Designing a minibinder for a bacterial cyclic nucleotide-binding domain-containing protein

Target sequence: MRKVLYILGQLDDMDVDWMARHGRRRMVAPGDLLVRQGEPSPHLFIVLDGRMEVTVKGIGAVASLGAGEIIGELSFVDSAPPSASVAAATAGAVLMLEKQLLARELARDTGFAMRFYRAIALFLADRLRSTVRRMGYGEGAALDENEVQGDELDEGLLDTVSLAGDRFDRLLKTLSQAA

Starting binder: GKIDDDDDSDDEFSMRKLFDYVDKIAKKLLKLIDGDNNSKVIIAIVKVLLKLYNYLLEIIAKAAQ

Folding the sequences together gives this model.
């Protein structure tokens, strides 16, 4: 939900337009596999609607991804095979982008590159904290409640989410008929 | 005898410190990302987050056994 808006909060309308023009909207059903662990993927995905589950062989589910979260950003940064599988947990939609086309555009437009890498950094930070929360709940750490609730009270973060909401809604209008 | 500082035997305390450390780093990196305008710095932050995430995955695997 709120995580989705970090990406769009960092991008300009021209960046979103480029992604919409060069990406393809893809509907997903529960169980549909987007990324298979160990198998190179030429695509980066952005969740438009629904929930995706990240699993690691031998571990199980390690993360849940909501709308606006990125899939494939790790291998885009380090060019390594996927270290996890990602599948749809619910019905939904994704925006599918070719990594080579994106890399060429980022090389041409340094402003876009700045905004895109900032978006990835914000996204990873949020994923990291989400992962910590999943571990912390099982650890019974009452002292860590401040980290969860304090972040929700961050006024600057709420403003970023609000500003990005319109851009995400525009993107969804192009790709989605119903809320 | 005086007070002994043999607190290192508390493994659960170490796990709490690890999670708190990761959360504090993520919060600091979020603030750096918001204020930074250098793509090399932002990419370095992305790589740090990547390493932390992979490390957490290893820890989650151990805890899930």
């Amino acid at each position: 939900m709120r995580k989705v808006l970090y990406i769009l909060g960092q991008l300009d309308d021209m960046d979103v337009d480029w992604m919409a023009r060069h990406g393809r909207r893809r509907m997903v059903a529960p169980g549909d596999l987007l990324v298979r662990q160990g198998e190179p993927s030429p695509h980066l995905f952005i969740v438009l609607d629904g929930r995706m589950e990240v699993t690691v062989k031998g571990i199980g589910a390690v993360a849940s991804l909501g709308a606006g979260e990125i899939i494939g950003e790790l291998s885009f940064v380090d060019s390594a095979p996927p270290s996890a599988s990602v599948a749809a947990a619910t019905a939904g939609a994704v925006l599918m982008l070719e990594k080579q086309l994106l890399a060429r555009e980022l090389a041409r437009d340094t402003g876009f590159a700045m905004r895109f890498y900032r978006a990835i950094a914000l996204f990873l930070a949020d994923r990291l904290r989400s992962t910590v929360r999943r571990m912390g709940y099982g650890e019974g750490a009452a002292l860590d409640e401040n980290e969860v609730q304090g972040d929700e009270l961050d006024e600057g973060l709420l403003d970023t989410v609000s500003l990005a909401g319109d851009r995400f809604d525009r993107l969804l209008k192009t790709l989605s008929q119903a809320a | 005898g005086k007070i002994d500082d043999d607190d290192d035997s508390d493994d659960e305390f170490s796990m709490r410190k690890l999670f708190d450390y990761v959360d504090k780093i993520a919060k600091k990196l979020l603030k750096l990302i918001d204020g930074d305008n250098n793509s090399k710095v932002i990419i370095a932050i992305v790589k740090v987050l990547l390493k932390l995430y992979n490390y957490l995955l290893e820890i989650i695997a151990k805890a899930a056994q």

All structures and binding effects here were computed rather than measured, and could be mistaken.

Design 1. Alanine went in place of Asp20, in the first helix of the starting binder, which had no reliable pose on the target. The model indicated essentially unaltered binding. Removing this charge left the pose uncertain, and the starting sequence remained the baseline.

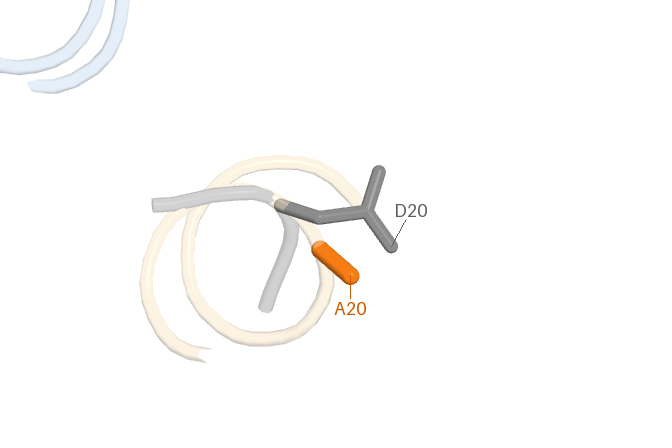
Alanine in place of Asp20, with the old side chain gray, the new one orange and no target residue (blue in close-ups) near enough to draw. Dashes in these pictures mark polar contacts in a single prediction; the text counts only contacts that most of the models share.

Design 2. Histidine in place of Asp23 (first helix) was paired with alanine in place of Lys47 (second helix), neither original having known contacts. Together they compromised the predicted affinity and were dropped. Without a dependable pose, no structural reason could be given.

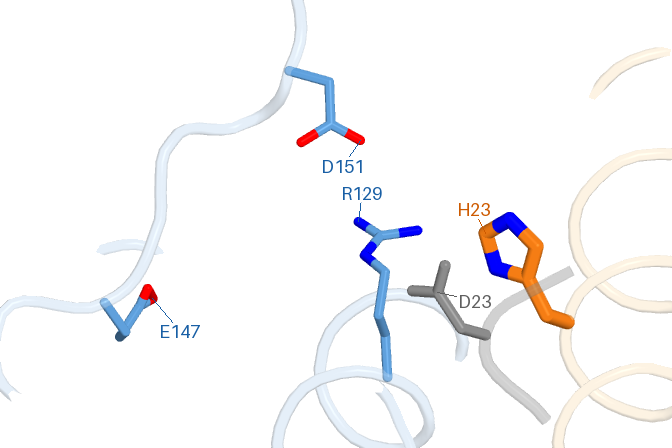
Histidine in place of Asp23, with target Arg129, Glu147 and Asp151.

Design 3. Asparagine went in place of Leu49, in the second helix, whose partners were likewise unknown. The prediction, in short, was worse binding. The pose stayed unresolved, though a polar amide may have spoiled a hydrophobic surface needed for folding or docking. The baseline stood.

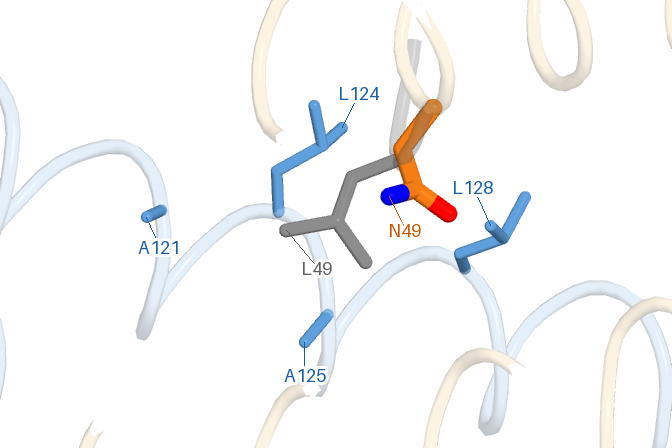
Asparagine in place of Leu49, with target Ala121, Leu124, Ala125 and Leu128.

Design 4. Phenylalanine went in place of both Met15 (first helix) and Leu49, and leucine in place of Ser39 (second helix), all still without assignable contacts. The model gave improved binding, and this became the baseline. A credible pose emerged: Phe15 met target Met135, Leu39 met target Ala113 and Met114, and Phe49 covered target Ala121, Leu124 and Ala125. Burying more nonpolar surface probably helped, though no single replacement could be credited.

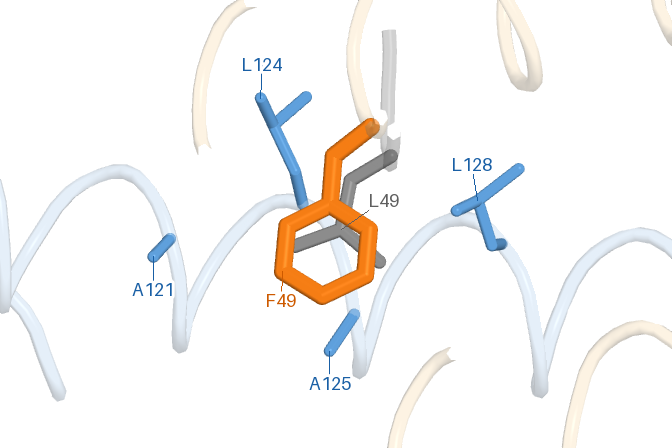
Phenylalanine in place of Leu49, with target Ala121, Leu124, Ala125 and Leu128.

Design 5. Methionine went in place of Phe19, glutamate in place of Asp23 and asparagine in place of Tyr53. On the target, Phe19 had touched Arg129, Val132 and Arg133, Asp23 had formed a salt bridge with Arg129, and Tyr53 had touched Leu74, Arg127 and Leu128. Predicted affinity was roughly conserved, so the baseline stayed. The binder shifted, and Met19 and Glu23 kept no steady contacts. Asn53 touched target Leu128 and hydrogen-bonded to the Leu124 backbone, perhaps offsetting some lost packing.

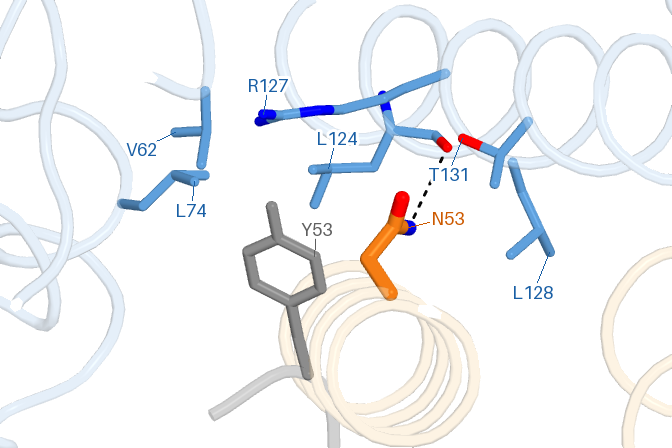
Asparagine in place of Tyr53, with target residues including Leu74, Leu124, Arg127 and Leu128.

Design 6. Tyrosine went in place of Asn37, which had grazed target Met114 and Arg118, and isoleucine in place of Leu56, which had rested on target Thr131, Val132 and Met135. The predicted result was little change, and neither was kept. Tyr37 only brushed Met114, while Ile56 retained Val132, suggesting that a similar aliphatic group could serve there.

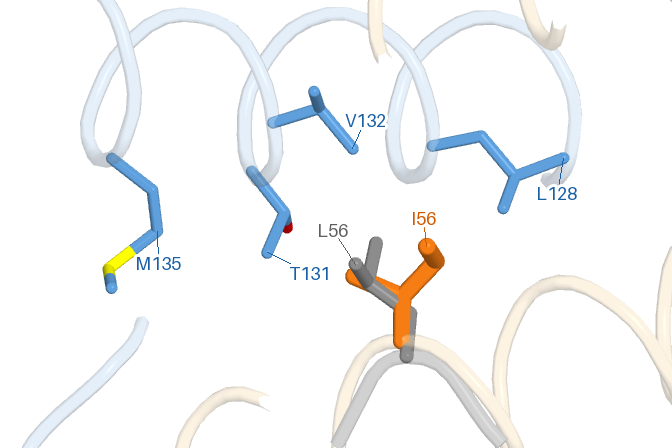
Isoleucine in place of Leu56, with target Leu128, Thr131, Val132 and Met135.

Design 7. Glutamate went in place of Lys24, which had no steady target contact, and asparagine in place of Ala64, which had skimmed target Gly58 from the second helix's end. Modelled binding improved, and both joined the baseline. Glu24 also lacked a partner, but Asn64 hydrogen-bonded to the Gly58 backbone. An amide suits such an exposed loop, although the charge reversal may also have contributed.

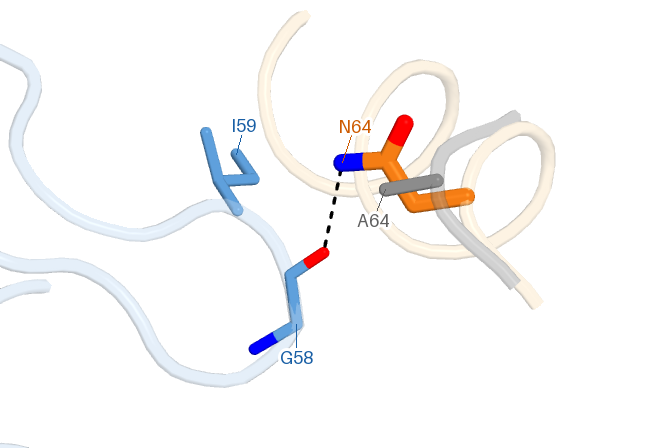
Asparagine in place of Ala64, with target Gly58 and Ile59.

Design 8. Phenylalanine went in place of Asn37, histidine in place of Tyr53 and aspartate in place of Asn64. On the target, Asn37 had touched Met114 and hydrogen-bonded to Arg118, Tyr53 had met Leu74, Arg127 and Leu128, and Asn64 had bonded to Gly58. Expected affinity was severely compromised, and all three were discarded. No reliable pose survived. Aspartate lacks asparagine's hydrogen-bond donor and histidine offers less nonpolar surface than tyrosine, but their separate effects were unknown.

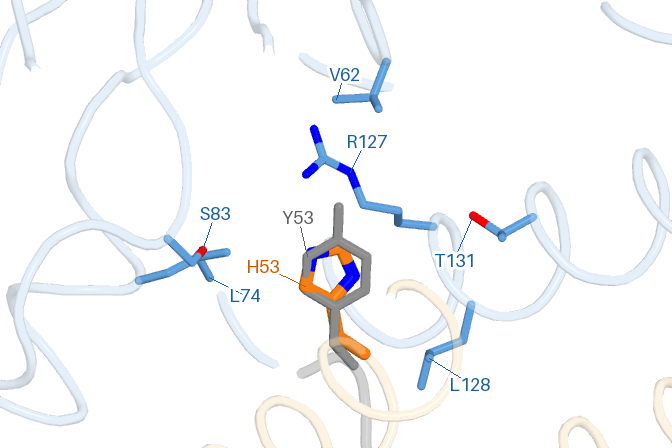
Histidine in place of Tyr53, with target residues including Leu74, Arg127 and Leu128.

Design 9. Leucine went in place of Val46, which sat midway along the second helix against target Val77, Tyr117, Ile120 and Ala121. The forecast was worse binding, so valine stayed. Leu46 kept the same partners, and binder Tyr53 gained target Leu124. The contacts did not explain the loss, though the longer side chain may have fitted awkwardly.

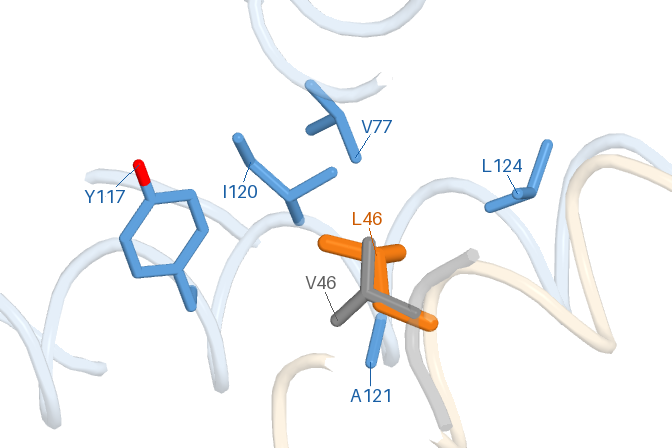
Leucine in place of Val46, with target Val77, Tyr117, Ile120, Ala121 and Leu124.

Design 10. Leucine in place of Val46 returned, with glutamine in place of Leu39 and valine in place of Ile43. Leu39 had touched target Ala113 and Met114, and Ile43 target Tyr117. The model showed greatly impaired binding, and the baseline held. The pose became unreliable. Since Leu46 alone had cost less, thinning the neighboring hydrophobic surface probably added to the damage.

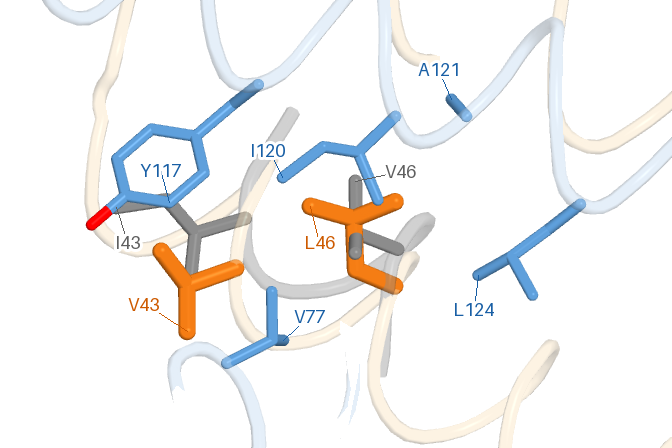
Leucine in place of Val46 and valine in place of Ile43, with target residues including Val77 and Tyr117.

Design 11. Glycine went in place of Asn37, which had touched target Met114 and hydrogen-bonded to Arg118. The computed affinity was about the same, and the baseline was retained. Gly37 scarcely reached Met114 and the hydrogen bond was gone, so that bond apparently contributed little, as is common where water competes.

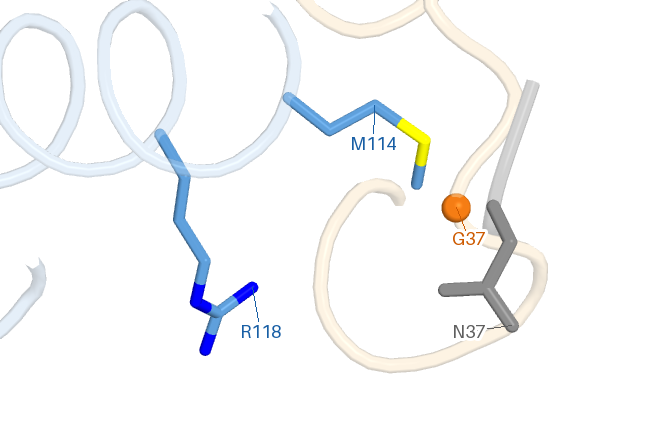
Glycine in place of Asn37, with target Met114 and Arg118.

Design 12. Phenylalanine went in place of Leu50, which lay against target Leu74, Val77 and Asp78. Predicted binding was worse, and leucine was kept. Phe50 exchanged Val77 for Ala80 while retaining the other two. A flat, rigid ring probably matched this surface less well than a branched chain.

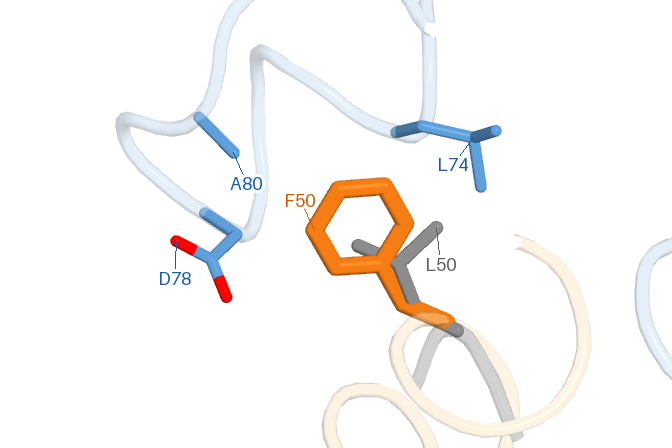
Phenylalanine in place of Leu50, with target Leu74, Asp78 and Ala80.

Design 13. Tyrosine went in place of Leu56, then touching target Thr131 and Val132. The model reported impaired binding, leaving the baseline intact. Tyr56 additionally reached target Met135, but binder Leu18 lost Val132. Isoleucine had been tolerated in design 6, so the ring's bulk may have disturbed nearby packing.

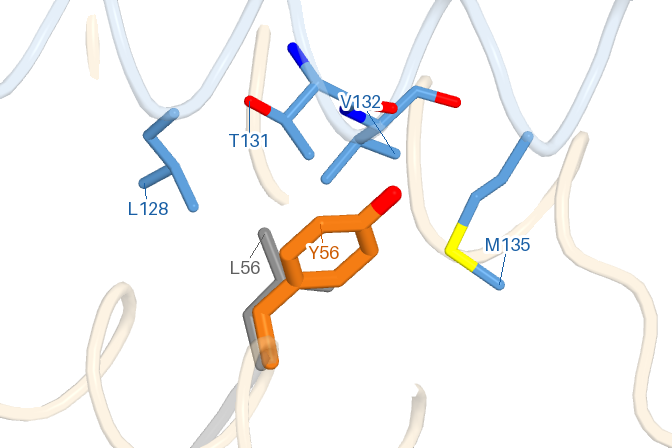
Tyrosine in place of Leu56, with target Leu128, Thr131, Val132 and Met135.

Design 14. Leucine went in place of Phe19, histidine in place of Phe49 and threonine in place of Ile60. On the target, Phe19 had touched Arg129, Val132 and Arg133; Phe49 had covered Ala121, Leu124, Ala125 and Leu128; and Ile60 had met Ile59 and Met135. Predicted affinity fell sharply, and the set was dropped. Leu19 now touched only target Tyr137, His49 lost both alanines, and Thr60 kept its partners. Polar groups on nonpolar patches were a plausible cause, echoing design 3, but no replacement was isolated.

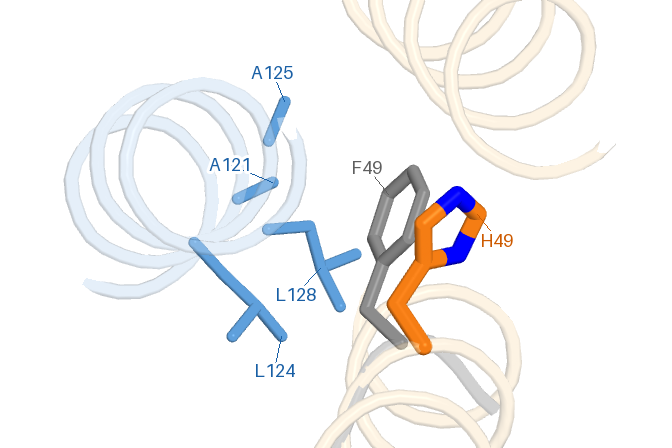
Histidine in place of Phe49, with target Ala121, Leu124, Ala125 and Leu128.

Design 15. Proline went in place of Ile33, which leaned on target Arg118 from the loop between the helices. The prediction was better binding, making this the baseline. Pro33 only grazed target Met114, but the pose moved: binder Val22 gained target Ala125, Asn38 gained Met114, and Asp36 hydrogen-bonded to Thr110, while binder Phe15 and Leu18 lost contacts. Proline restricts the backbone and may have set the loop in a more favorable shape.

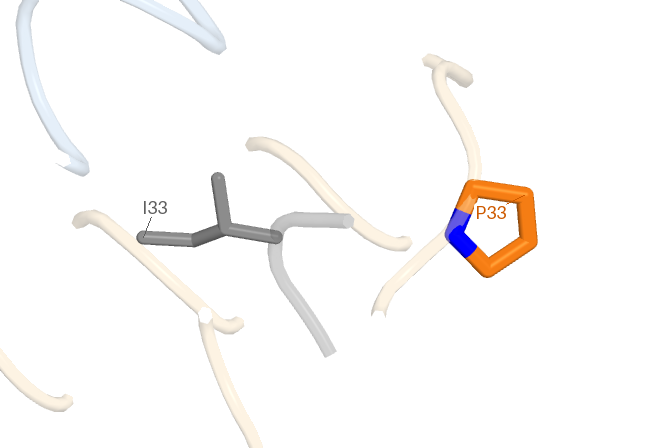
Proline in place of Ile33, with no target residue close enough to draw.

Design 16. Tyrosine went in place of Ile43, which touched target Tyr117, and glycine in place of Val46, which met target Val77, Tyr117, Ile120 and Ala121. Modelled binding was impaired, and neither was adopted. Tyr43 added Val77, but Gly46 made only glancing contacts, and the shifted binder lost its bond to Thr110. Glycine may have left a cavity and loosened the helix, though tyrosine's share was unknown.

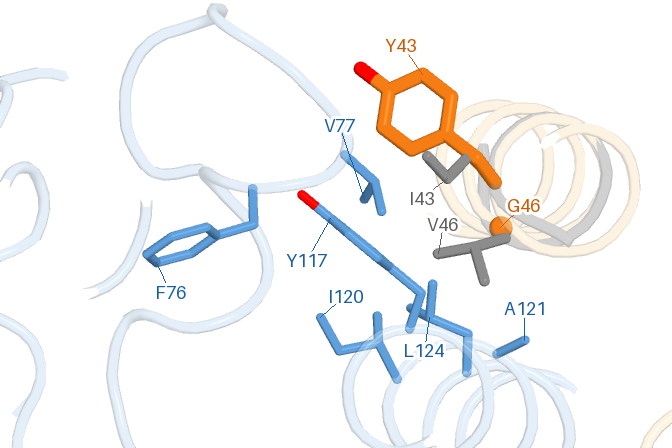
Glycine in place of Val46 and tyrosine in place of Ile43, with target residues including Val77 and Tyr117.

Design 17. Leucine went in place of Phe19, which now touched target Leu128 and Val132. Predicted affinity improved, and the replacement was kept. As the pose shifted, Leu19 held both partners and added Arg129, while binder Ile59 reached target Met135. The smaller side chain perhaps let the helices settle closer. Its different fate in design 14 could reflect its companions there or the earlier loop.

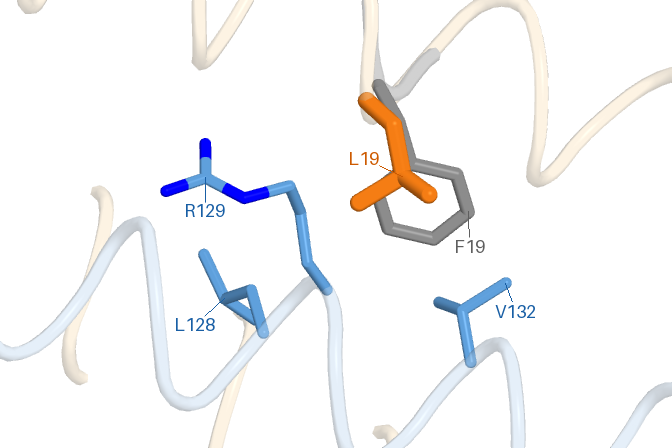
Leucine in place of Phe19, with target Leu128, Arg129 and Val132.

Design 17 was the best overall, with a confidently modelled interface and far better predicted binding than the start. It carried Phe15, Leu19, Glu24, Pro33, Leu39, Phe49 and Asn64.

Final binder: GKIDDDDDSDDEFSFRKLLDYVDEIAKKLLKLPDGDNNLKVIIAIVKVFLKLYNYLLEIIAKANQ

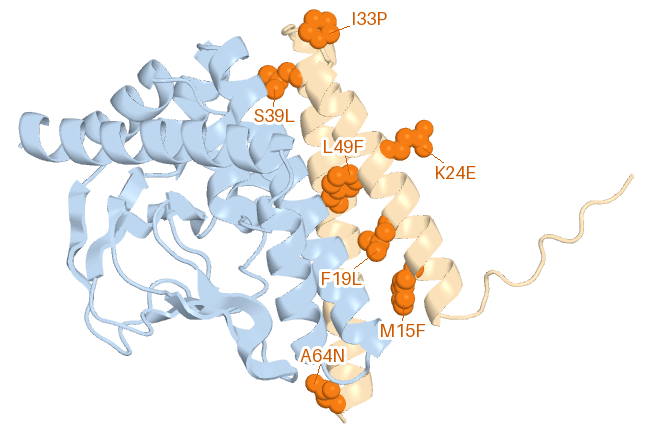
The final complex, with the target pale blue, the binder pale orange and changed side chains as orange spheres.

The predictions favored a hydrophobic binder face along the target helix running from Thr110 to Met135. In the binder's second helix, that meant aliphatic groups at 39, 42 and 43, compact valine at 46, phenylalanine at 49, and leucine at 50 and 56. Binder Tyr53 and Ile60 extended this surface, while Phe15, Leu19 and Val22 supplied the first helix's share. Proline was preferred at loop position 33.

Polar contacts in the final model bordered this face: binder Asp23 with target Arg129, Asp36 with Thr110, Tyr53 with Arg127, and Asn64 with the Gly58 backbone. Binder position 37 appeared tolerant. The predictions argued against larger side chains at 46 and aromatic rings at 50 or 56 and, less certainly, against glycine at 46 or polar residues at 39, 49 and 60.